A binder for this site on the Hpt domain-containing protein from Tabrizicola faced a mixed chemical problem. The target's helices presented a patch of leucine, valine and methionine alongside arginines, aspartates and glutamates, so one surface had to cover hydrocarbon while accommodating charges of both signs. The starting binder was a 113-residue nanobody, numbered here sequentially along its chain rather than by an antibody scheme.

Target sequence: MQRIDPLPHRFDRDRFLRLIELVGPEMAPTLLAQLVADLGDCNRRMTAGCETADWALLRETSHDLIALGGSCGAMELQDLAQQLNSAAHEQDHGGLERLAPVVASQITALLALIRATPETGPVPW

Starting nanobody: QVQLQESGGGLVQPGGSLRLSCAASGTPRIILAMGWYRQAPGKERELVASIDFDGDTDYAESVEGRFTISRDNVKNTLYLQMNSLKPEDTAMYYCRDYGGRSWGQGTQVTVSS

A model of the two together, with the target as the first chain:
Amino acid sequence: MQRIDPLPHRFDRDRFLRLIELVGPEMAPTLLAQLVADLGDCNRRMTAGCETADWALLRETSHDLIALGGSCGAMELQDLAQQLNSAAHEQDHGGLERLAPVVASQITALLALIRATPETGPVPW
Amino acid sequence: QVQLQESGGGLVQPGGSLRLSCAASGTPRIILAMGWYRQAPGKERELVASIDFDGDTDYAESVEGRFTISRDNVKNTLYLQMNSLKPEDTAMYYCRDYGGRSWGQGTQVTVSS
Repeated sequence: MQRIDPLPHRFDRDRFLRLIELVGPEMAPTLLAQLVADLGDCNRRMTAGCETADWALLRETSHDLIALGGSCGAMELQDLAQQLNSAAHEQDHGGLERLAPVVASQITALLALIRATPETGPVPW
Repeated sequence: QVQLQESGGGLVQPGGSLRLSCAASGTPRIILAMGWYRQAPGKERELVASIDFDGDTDYAESVEGRFTISRDNVKNTLYLQMNSLKPEDTAMYYCRDYGGRSWGQGTQVTVSS
């Protein structure tokens, strides 16, 4: 069994599997590919926003991460994205510097988990 | 990509009601979550309400109890029922599909005595 370290913190596996079930087996591959692309895009946008202090981009990106994290059952990512959104509204540079690496770490962990999710059959995690 | 079209805005007296619609089209995407935002002149766009694929909802405190968000996954349509409207609800209203980064063109709501 491959150890995925670190795993997403406070991951609600029932919520994630419920989402896959609701879209059905025909659409599950599309959903998984879409999640990978969307999360990767959010990570790139967060990085760009931090590098340029683009508060509007950070507010938009954090909203997307709140929705993606919540939908996937990544409850720590969702909470961190809410904090990132608040930091972006307050233009809090110190908060941004503290939060961005932790958010990126949770995105990376969630991507690894999604990529390890088979289109059909039982999950290995 | 997803294309969004808002409708249902207009002029209404305080205490009145409006129902906004947002039709999503042109997608092979699974729309996991959608929301309504509003922007008054000179203010930042603020989240009003959101709804996920399961139908779970969240509301801004300023509209809770007065506004109801809903979605029809068959028609790919998002709704915002706005009751007990106040002058401070005057704004351009936008819908958004999260993750897909789509915005609609907006629909104007004006509440005036």

Every structure and outcome below came from a computational model, and nothing was measured in a laboratory. Each design made a single substitution in the current lead, the best sequence up to that point.

## Design 1: P28D

P28, in the binder's CDR1 loop, only grazed the target's T30. The P28D variant was predicted to bind about as well as the current lead, which was kept. The aspartate found no lasting partner. Elsewhere, the binder's D54 settled against the target's L22, while its D52 lost a salt bridge to the target's R15. Position 28 probably lay too near the edge of the interface to matter much.

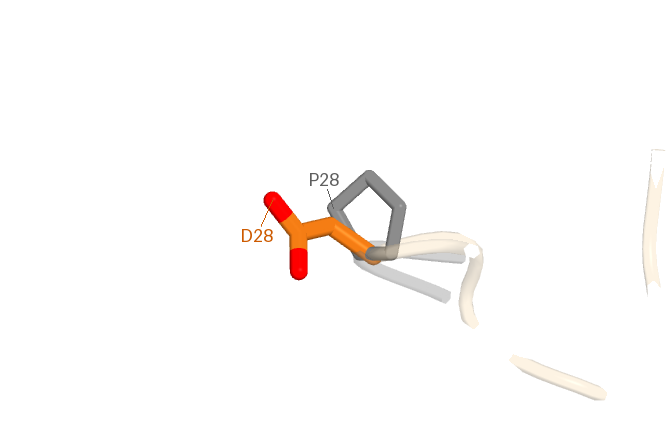
P28D, with the old side chain in gray and the new one in orange; target residues, blue in these close-ups, are too distant to be drawn here. In every panel, a dashed line is a polar contact in that particular model; the text follows the consensus of the predictions, so the two can differ.

## Design 2: L32S

The binder's L32, also in CDR1, rested against the target's L19, L31 and S71. In the presence of L32S, predicted binding fell sharply, and the substitution was dropped. The model could not place this variant with confidence. Serine is small and polar, so it plausibly left the two target leucines without a nonpolar partner.

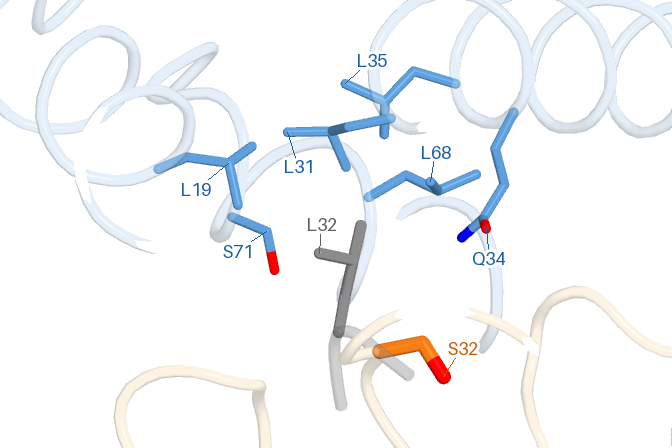
L32S, with target residues including L19, L31 and S71.

## Design 3: R101E

R101, in the binder's CDR3, formed a salt bridge with the target's D41 but also lay against the like-charged target R45. In the R101E variant, the modelled association was weaker than in the current lead, which stayed. The glutamate held no steady contact. The binder's own R45 and W103 reached the target's E60, while its Y37 lost a hydrogen bond to the target's H63. Reversing the charge removed one repulsion but presumably invited others from the acidic target residues nearby.

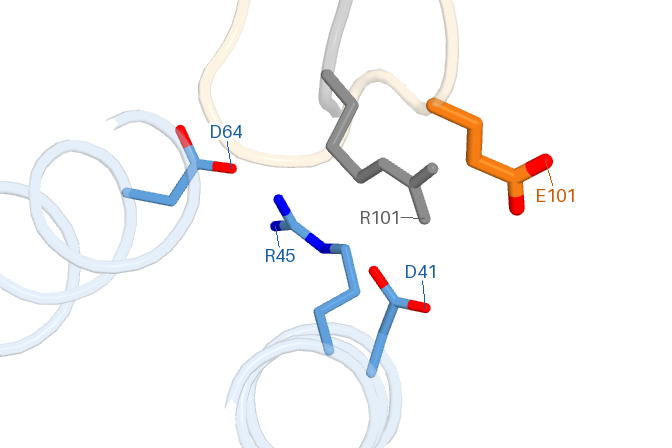
R101E, with the target's D41, R45 and D64.

## Design 4: I30R

The binder's I30, in CDR1, nestled among the target's V23, M27, T30 and L31, and its backbone hydrogen-bonded to the target's Q34. The I30R variant was expected to bind far less avidly than the current lead and was discarded. No reliable pose emerged. The likely difficulty was placing a long, charged side chain in a largely nonpolar patch, where little could repay it for shedding water.

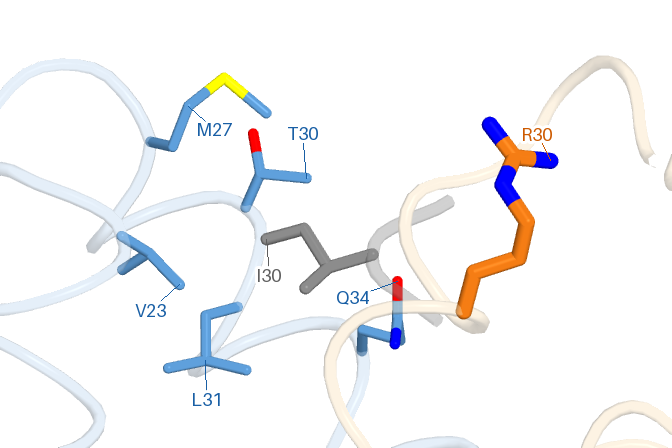
I30R, laid onto the earlier design's pose, with the target's V23, M27, T30, L31 and Q34.

## Design 5: G99L

G99, in the binder's CDR3, brushed the target's D38, D64 and L68. With G99L, computed binding appeared diminished, so glycine stayed. The variant's position on the target was uncertain, leaving no contacts to interpret. Glycine fits tight spaces and permits backbone angles that other residues disfavor, and either property could have mattered.

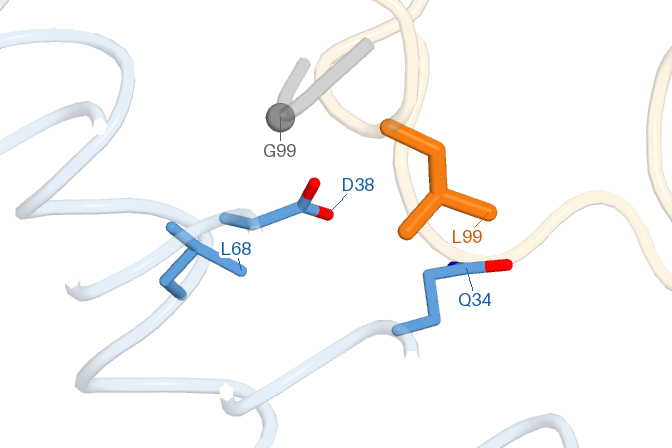
G99L, laid onto the earlier design's pose, with the target's Q34, D38 and L68.

## Design 6: G99Y

The same binder glycine, lightly touching the target's D38, D64 and L68, was next replaced by tyrosine. In the G99Y variant, the predicted interaction was weaker than in the current lead, and the substitution was not kept. The ring lay against the target's A67 and L68, but the binder's L32 left the target's S71, and its E44 lost a salt bridge to the target's R59. Making room for the ring may have shifted the whole nanobody.

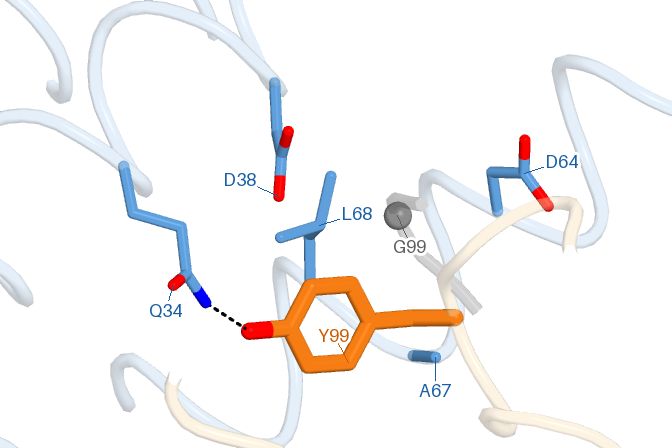
G99Y, with target residues including D38, A67 and L68.

## Design 7: L32T

Threonine was tried in place of the binder's L32, which touched the target's L19, L31 and S71. The L32T variant was predicted to bind about as well as the current lead, so leucine remained. Threonine kept only the L19 contact. The binder's F53 picked up the target's R15 and S71, and its D54 paired with the target's R18, although its Y37 lost the hydrogen bond to H63. Threonine's extra methyl group, helped by these adjustments, may explain why it was tolerated when serine was not.

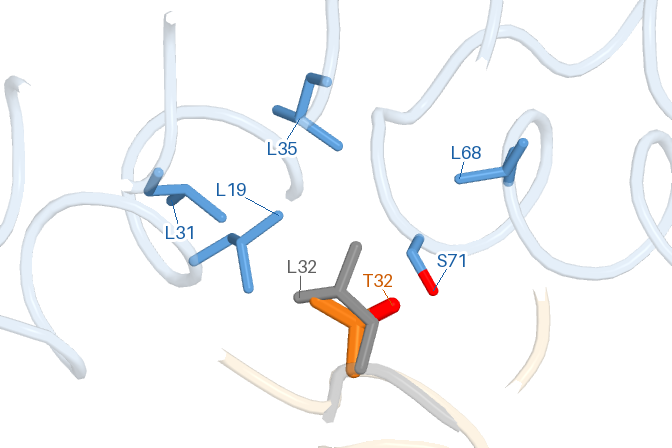
L32T, with target residues including L19, L31 and S71.

## Design 8: Y98H

The binder's Y98, in CDR3, lay against the target's A67. In the presence of Y98H, predicted binding was enhanced, and this variant became the current lead. Histidine kept the A67 contact. Elsewhere, the binder's D54 gained a salt bridge to the target's R18, and its Y37 lost the hydrogen bond to H63. Those same shifts had accompanied the neutral L32T, so the contacts did not explain the gain. The smaller ring may simply have fitted more easily.

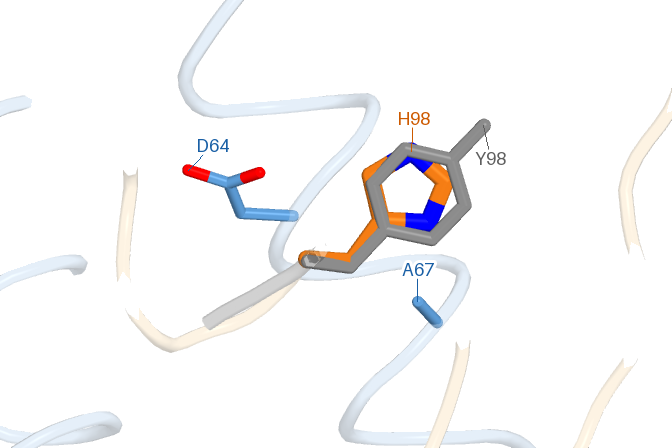
Y98H, with the target's D64 and A67.

## Design 9: R101H

In the new lead, the binder's R101 still paired with the target's D41 while pressing against the target's R45. In the R101H variant, the computed association was stronger, and it took over as the current lead. Histidine lay against the target's D38, D41, C42, R45 and D64, and hydrogen-bonded to D41 and R45. A mostly neutral ring that can both donate and accept hydrogen bonds probably suited these mixed charges, whereas arginine and glutamate each faced a like charge.

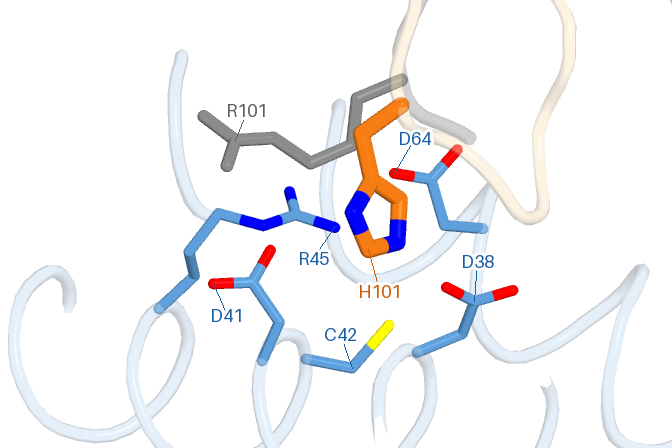
R101H, with the target's D38, D41, C42, R45 and D64.

## Design 10: F53W

F53, in the binder's CDR2, covered the target's L19, L22 and V23. The F53W variant was predicted to bind more avidly than the current lead and replaced it. Tryptophan kept L19 and L22, gave up V23, and reached the target's R15, R18 and S71, hydrogen-bonding to the backbone of S71. The indole seemed well matched to this boundary between nonpolar and polar surface, offering a broader face and an NH donor that phenylalanine lacks.

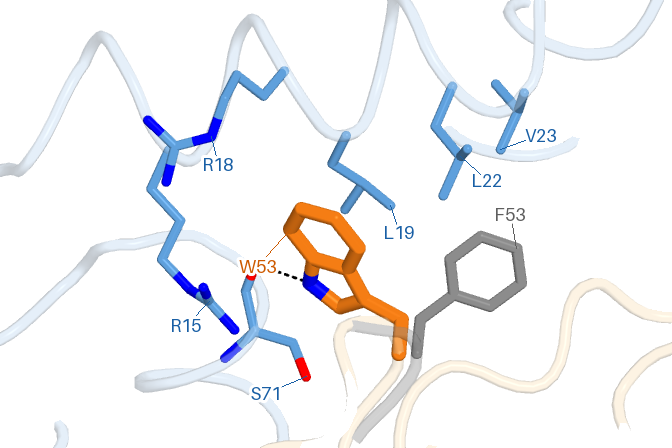
F53W, with the target's R15, R18, L19, L22, V23 and S71.

## Design 11: G100L

The binder's G100, in CDR3, made only glancing contact with the target's D38. With G100L, modelled binding appeared diminished, and the substitution was set aside. Leucine merely skimmed the target's D64. The binder's L32 gained contact with the target's L35, but its R96 lost a salt bridge to E60 and its H101 no longer sat snugly on D41. The added bulk apparently disturbed its CDR3 neighbors without finding a nonpolar partner.

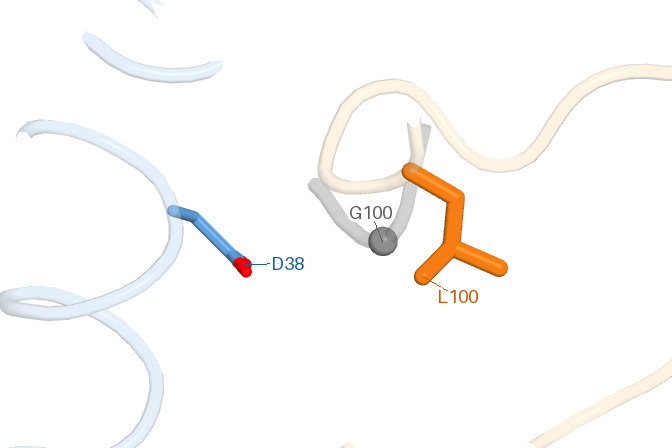
G100L, with the target's D38.

## Design 12: D54E

The binder's D54, in CDR2, now formed a salt bridge with the target's R15. In the D54E variant, the predicted interaction was about as strong as in the current lead, which was retained. Glutamate lay along R15 and bridged to both it and the target's R18. The extra pairing may have been worth little because exposed charges are screened by water, and a longer side chain costs more to hold still.

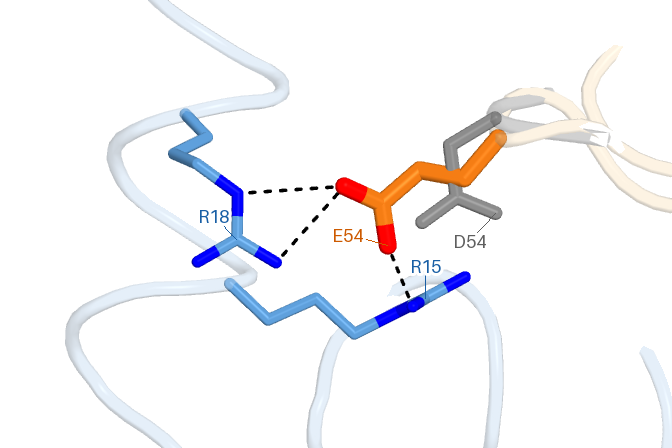
D54E, with the target's R15 and R18.

## Design 13: D52N

The binder's D52, in the same loop, also paired with the target's R15. The D52N variant was expected to bind about as well as the current lead, so aspartate stayed. Asparagine exchanged the salt bridge for a hydrogen bond to the target's S71. The charge thus seemed dispensable, perhaps because the binder's D54 was still available to R15.

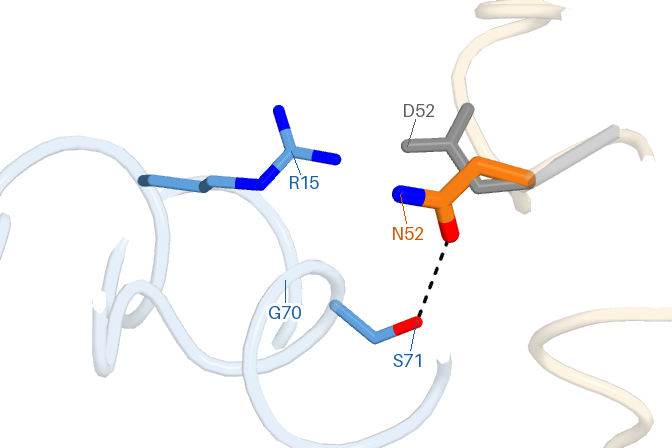
D52N, with the target's R15, G70 and S71.

## Design 14: H98Y

The binder's H98 rested on the target's D64 and A67, and H98Y restored the original tyrosine. In its presence, predicted binding was reduced, so histidine was kept. Tyrosine lay against the target's D38, A67 and L68 and hydrogen-bonded to Q34 and D38, but no longer touched D64. The richer set of contacts did not account for the result, although the preference for histidine agreed with design 8.

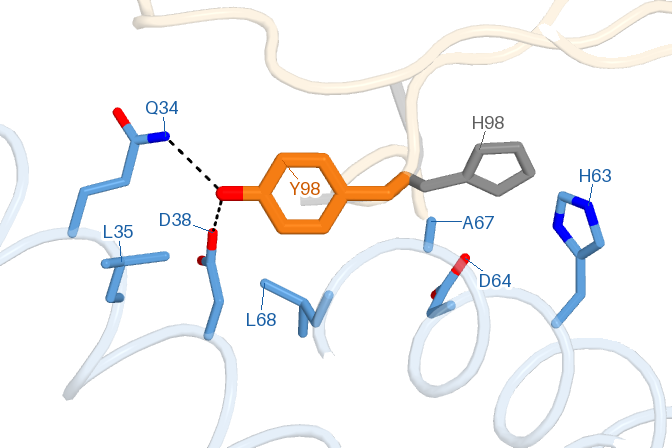
H98Y, with target residues including Q34, D38, D64, A67 and L68.

## Design 15: G99Y

In the current lead, the binder's G99 skimmed the target's D38 and L68, and tyrosine was tried in this newer setting. In the G99Y variant, the modelled association was far weaker, and the lead stood. Tyrosine contacted the target's A67, L68 and S71, hydrogen-bonding to S71 and the backbone of A67. However, the binder's H98 came off the target's D64, and its Y37 came off H63. As before, the ring seemed to find its place at the expense of the surrounding fit.

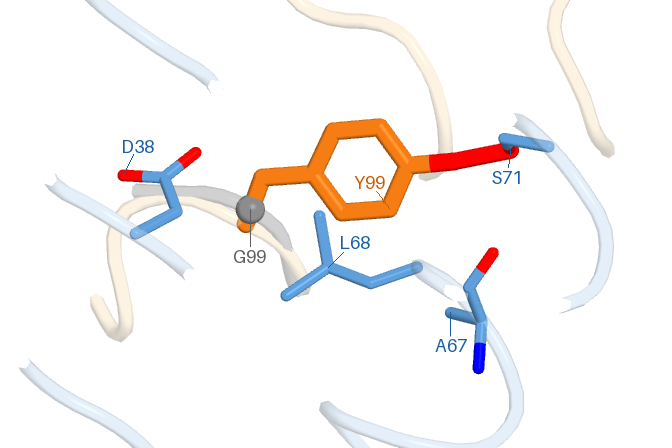
G99Y, with the target's D38, A67, L68 and S71.

## Design 16: G99L

Leucine was likewise revisited at the binder's G99, beside the target's D38 and L68. The G99L variant was predicted to bind far less avidly than the current lead and was rejected. Leucine met L68, a chemically sensible pairing, and the contacts offered no explanation for so large a drop. Crowding or backbone strain remained plausible.

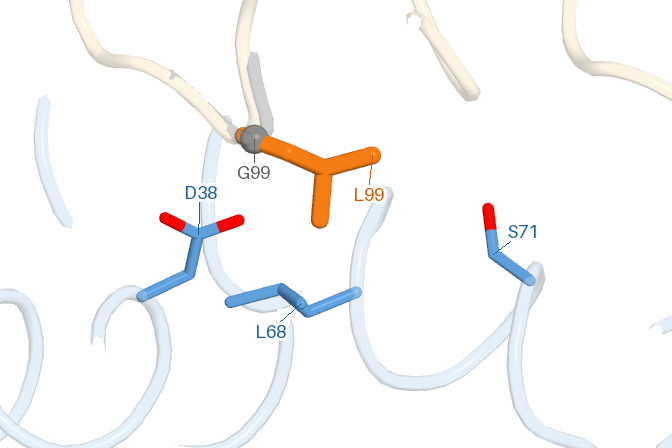
G99L, with the target's D38, L68 and S71.

## Design 17: G99A

G99A added just a methyl group where the binder's glycine approached the target's D38 and L68. In its presence, computed binding appeared diminished, though less than with tyrosine or leucine in this lead, and glycine was retained. Alanine touched L68, while the binder's Y37 lost contact with the target's H63. That even a methyl carried a cost suggested that the loop needed glycine's close approach or its backbone freedom.

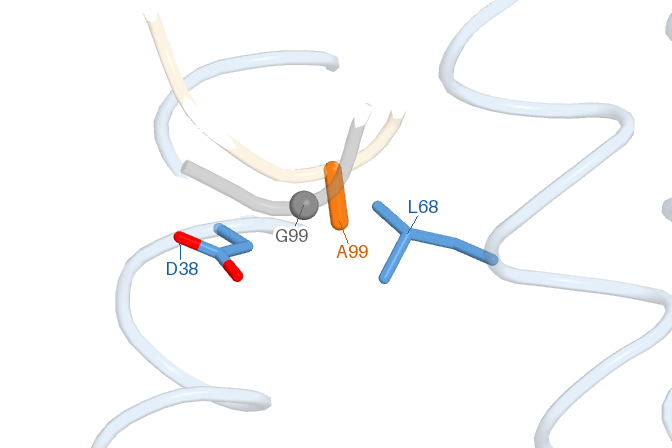
G99A, with the target's D38 and L68.

## Design 18: R96K

The binder's R96, in CDR3, lay against the target's E60 and formed salt bridges with E60 and D64, close to the like-charged target R45. In the R96K variant, the predicted association was about as strong as in the current lead, which stayed. Lysine preserved both salt bridges and remained near R45, although the binder's H101 loosened from the target's D41 and its Y37 from H63. The positive charge probably mattered more than the group carrying it.

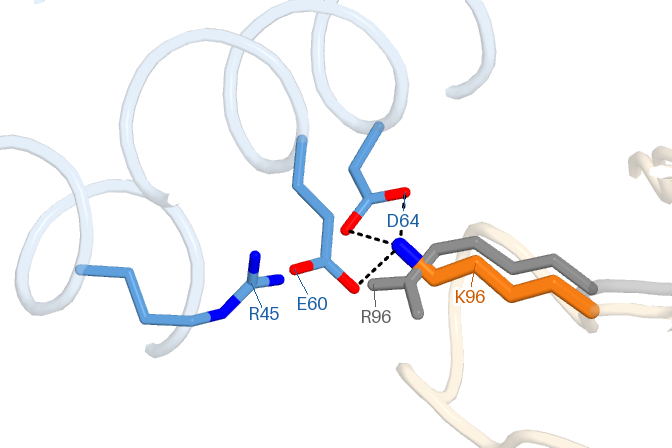
R96K, with the target's R45, E60 and D64.

## The resulting nanobody

The best design overall came from design 10 and carried Y98H, R101H and F53W. It was predicted to bind far better than the starting nanobody, with a confidently modelled interface.

Final nanobody: QVQLQESGGGLVQPGGSLRLSCAASGTPRIILAMGWYRQAPGKERELVASIDWDGDTDYAESVEGRFTISRDNVKNTLYLQMNSLKPEDTAMYYCRDHGGHSWGQGTQVTVSS

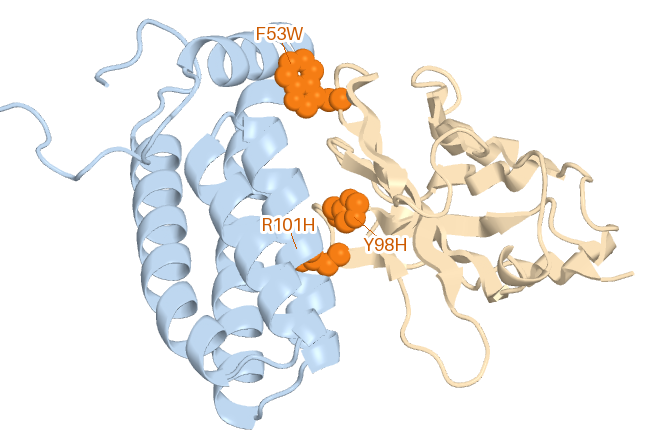
The whole final complex, with the target in pale blue, the binder in pale orange and the side chains that differ from the start as orange spheres.

## What the target asked of a binder

The predictions favored nonpolar cover for the target's L19, V23, M27 and L31, supplied by the binder's I30 and L32. Arginine at 30 and serine at 32 were very costly, though threonine at 32 was tolerated. At binder position 53, they favored tryptophan, which spanned the target's leucines and arginines and hydrogen-bonded to its S71 backbone.

In CDR3, the predictions favored compact, polar rings: histidine at 101, between the target's D41 and R45, and histidine at 98, against its D64 and A67. Either arginine or lysine served at 96, facing the target's E60 and D64. Binder positions 28, 52 and 54 accepted the substitutions tried, while the salt bridges from the binder's R29 to the target's D38 and from its E44 to R59 were never tested by substitution.

The changes to avoid, according to the model, were a charge at binder position 30 or 101, any of the side chains tried at G99, and bulk at G100. Added contacts were an unreliable guide, since several variants made new ones and were still predicted to bind less well.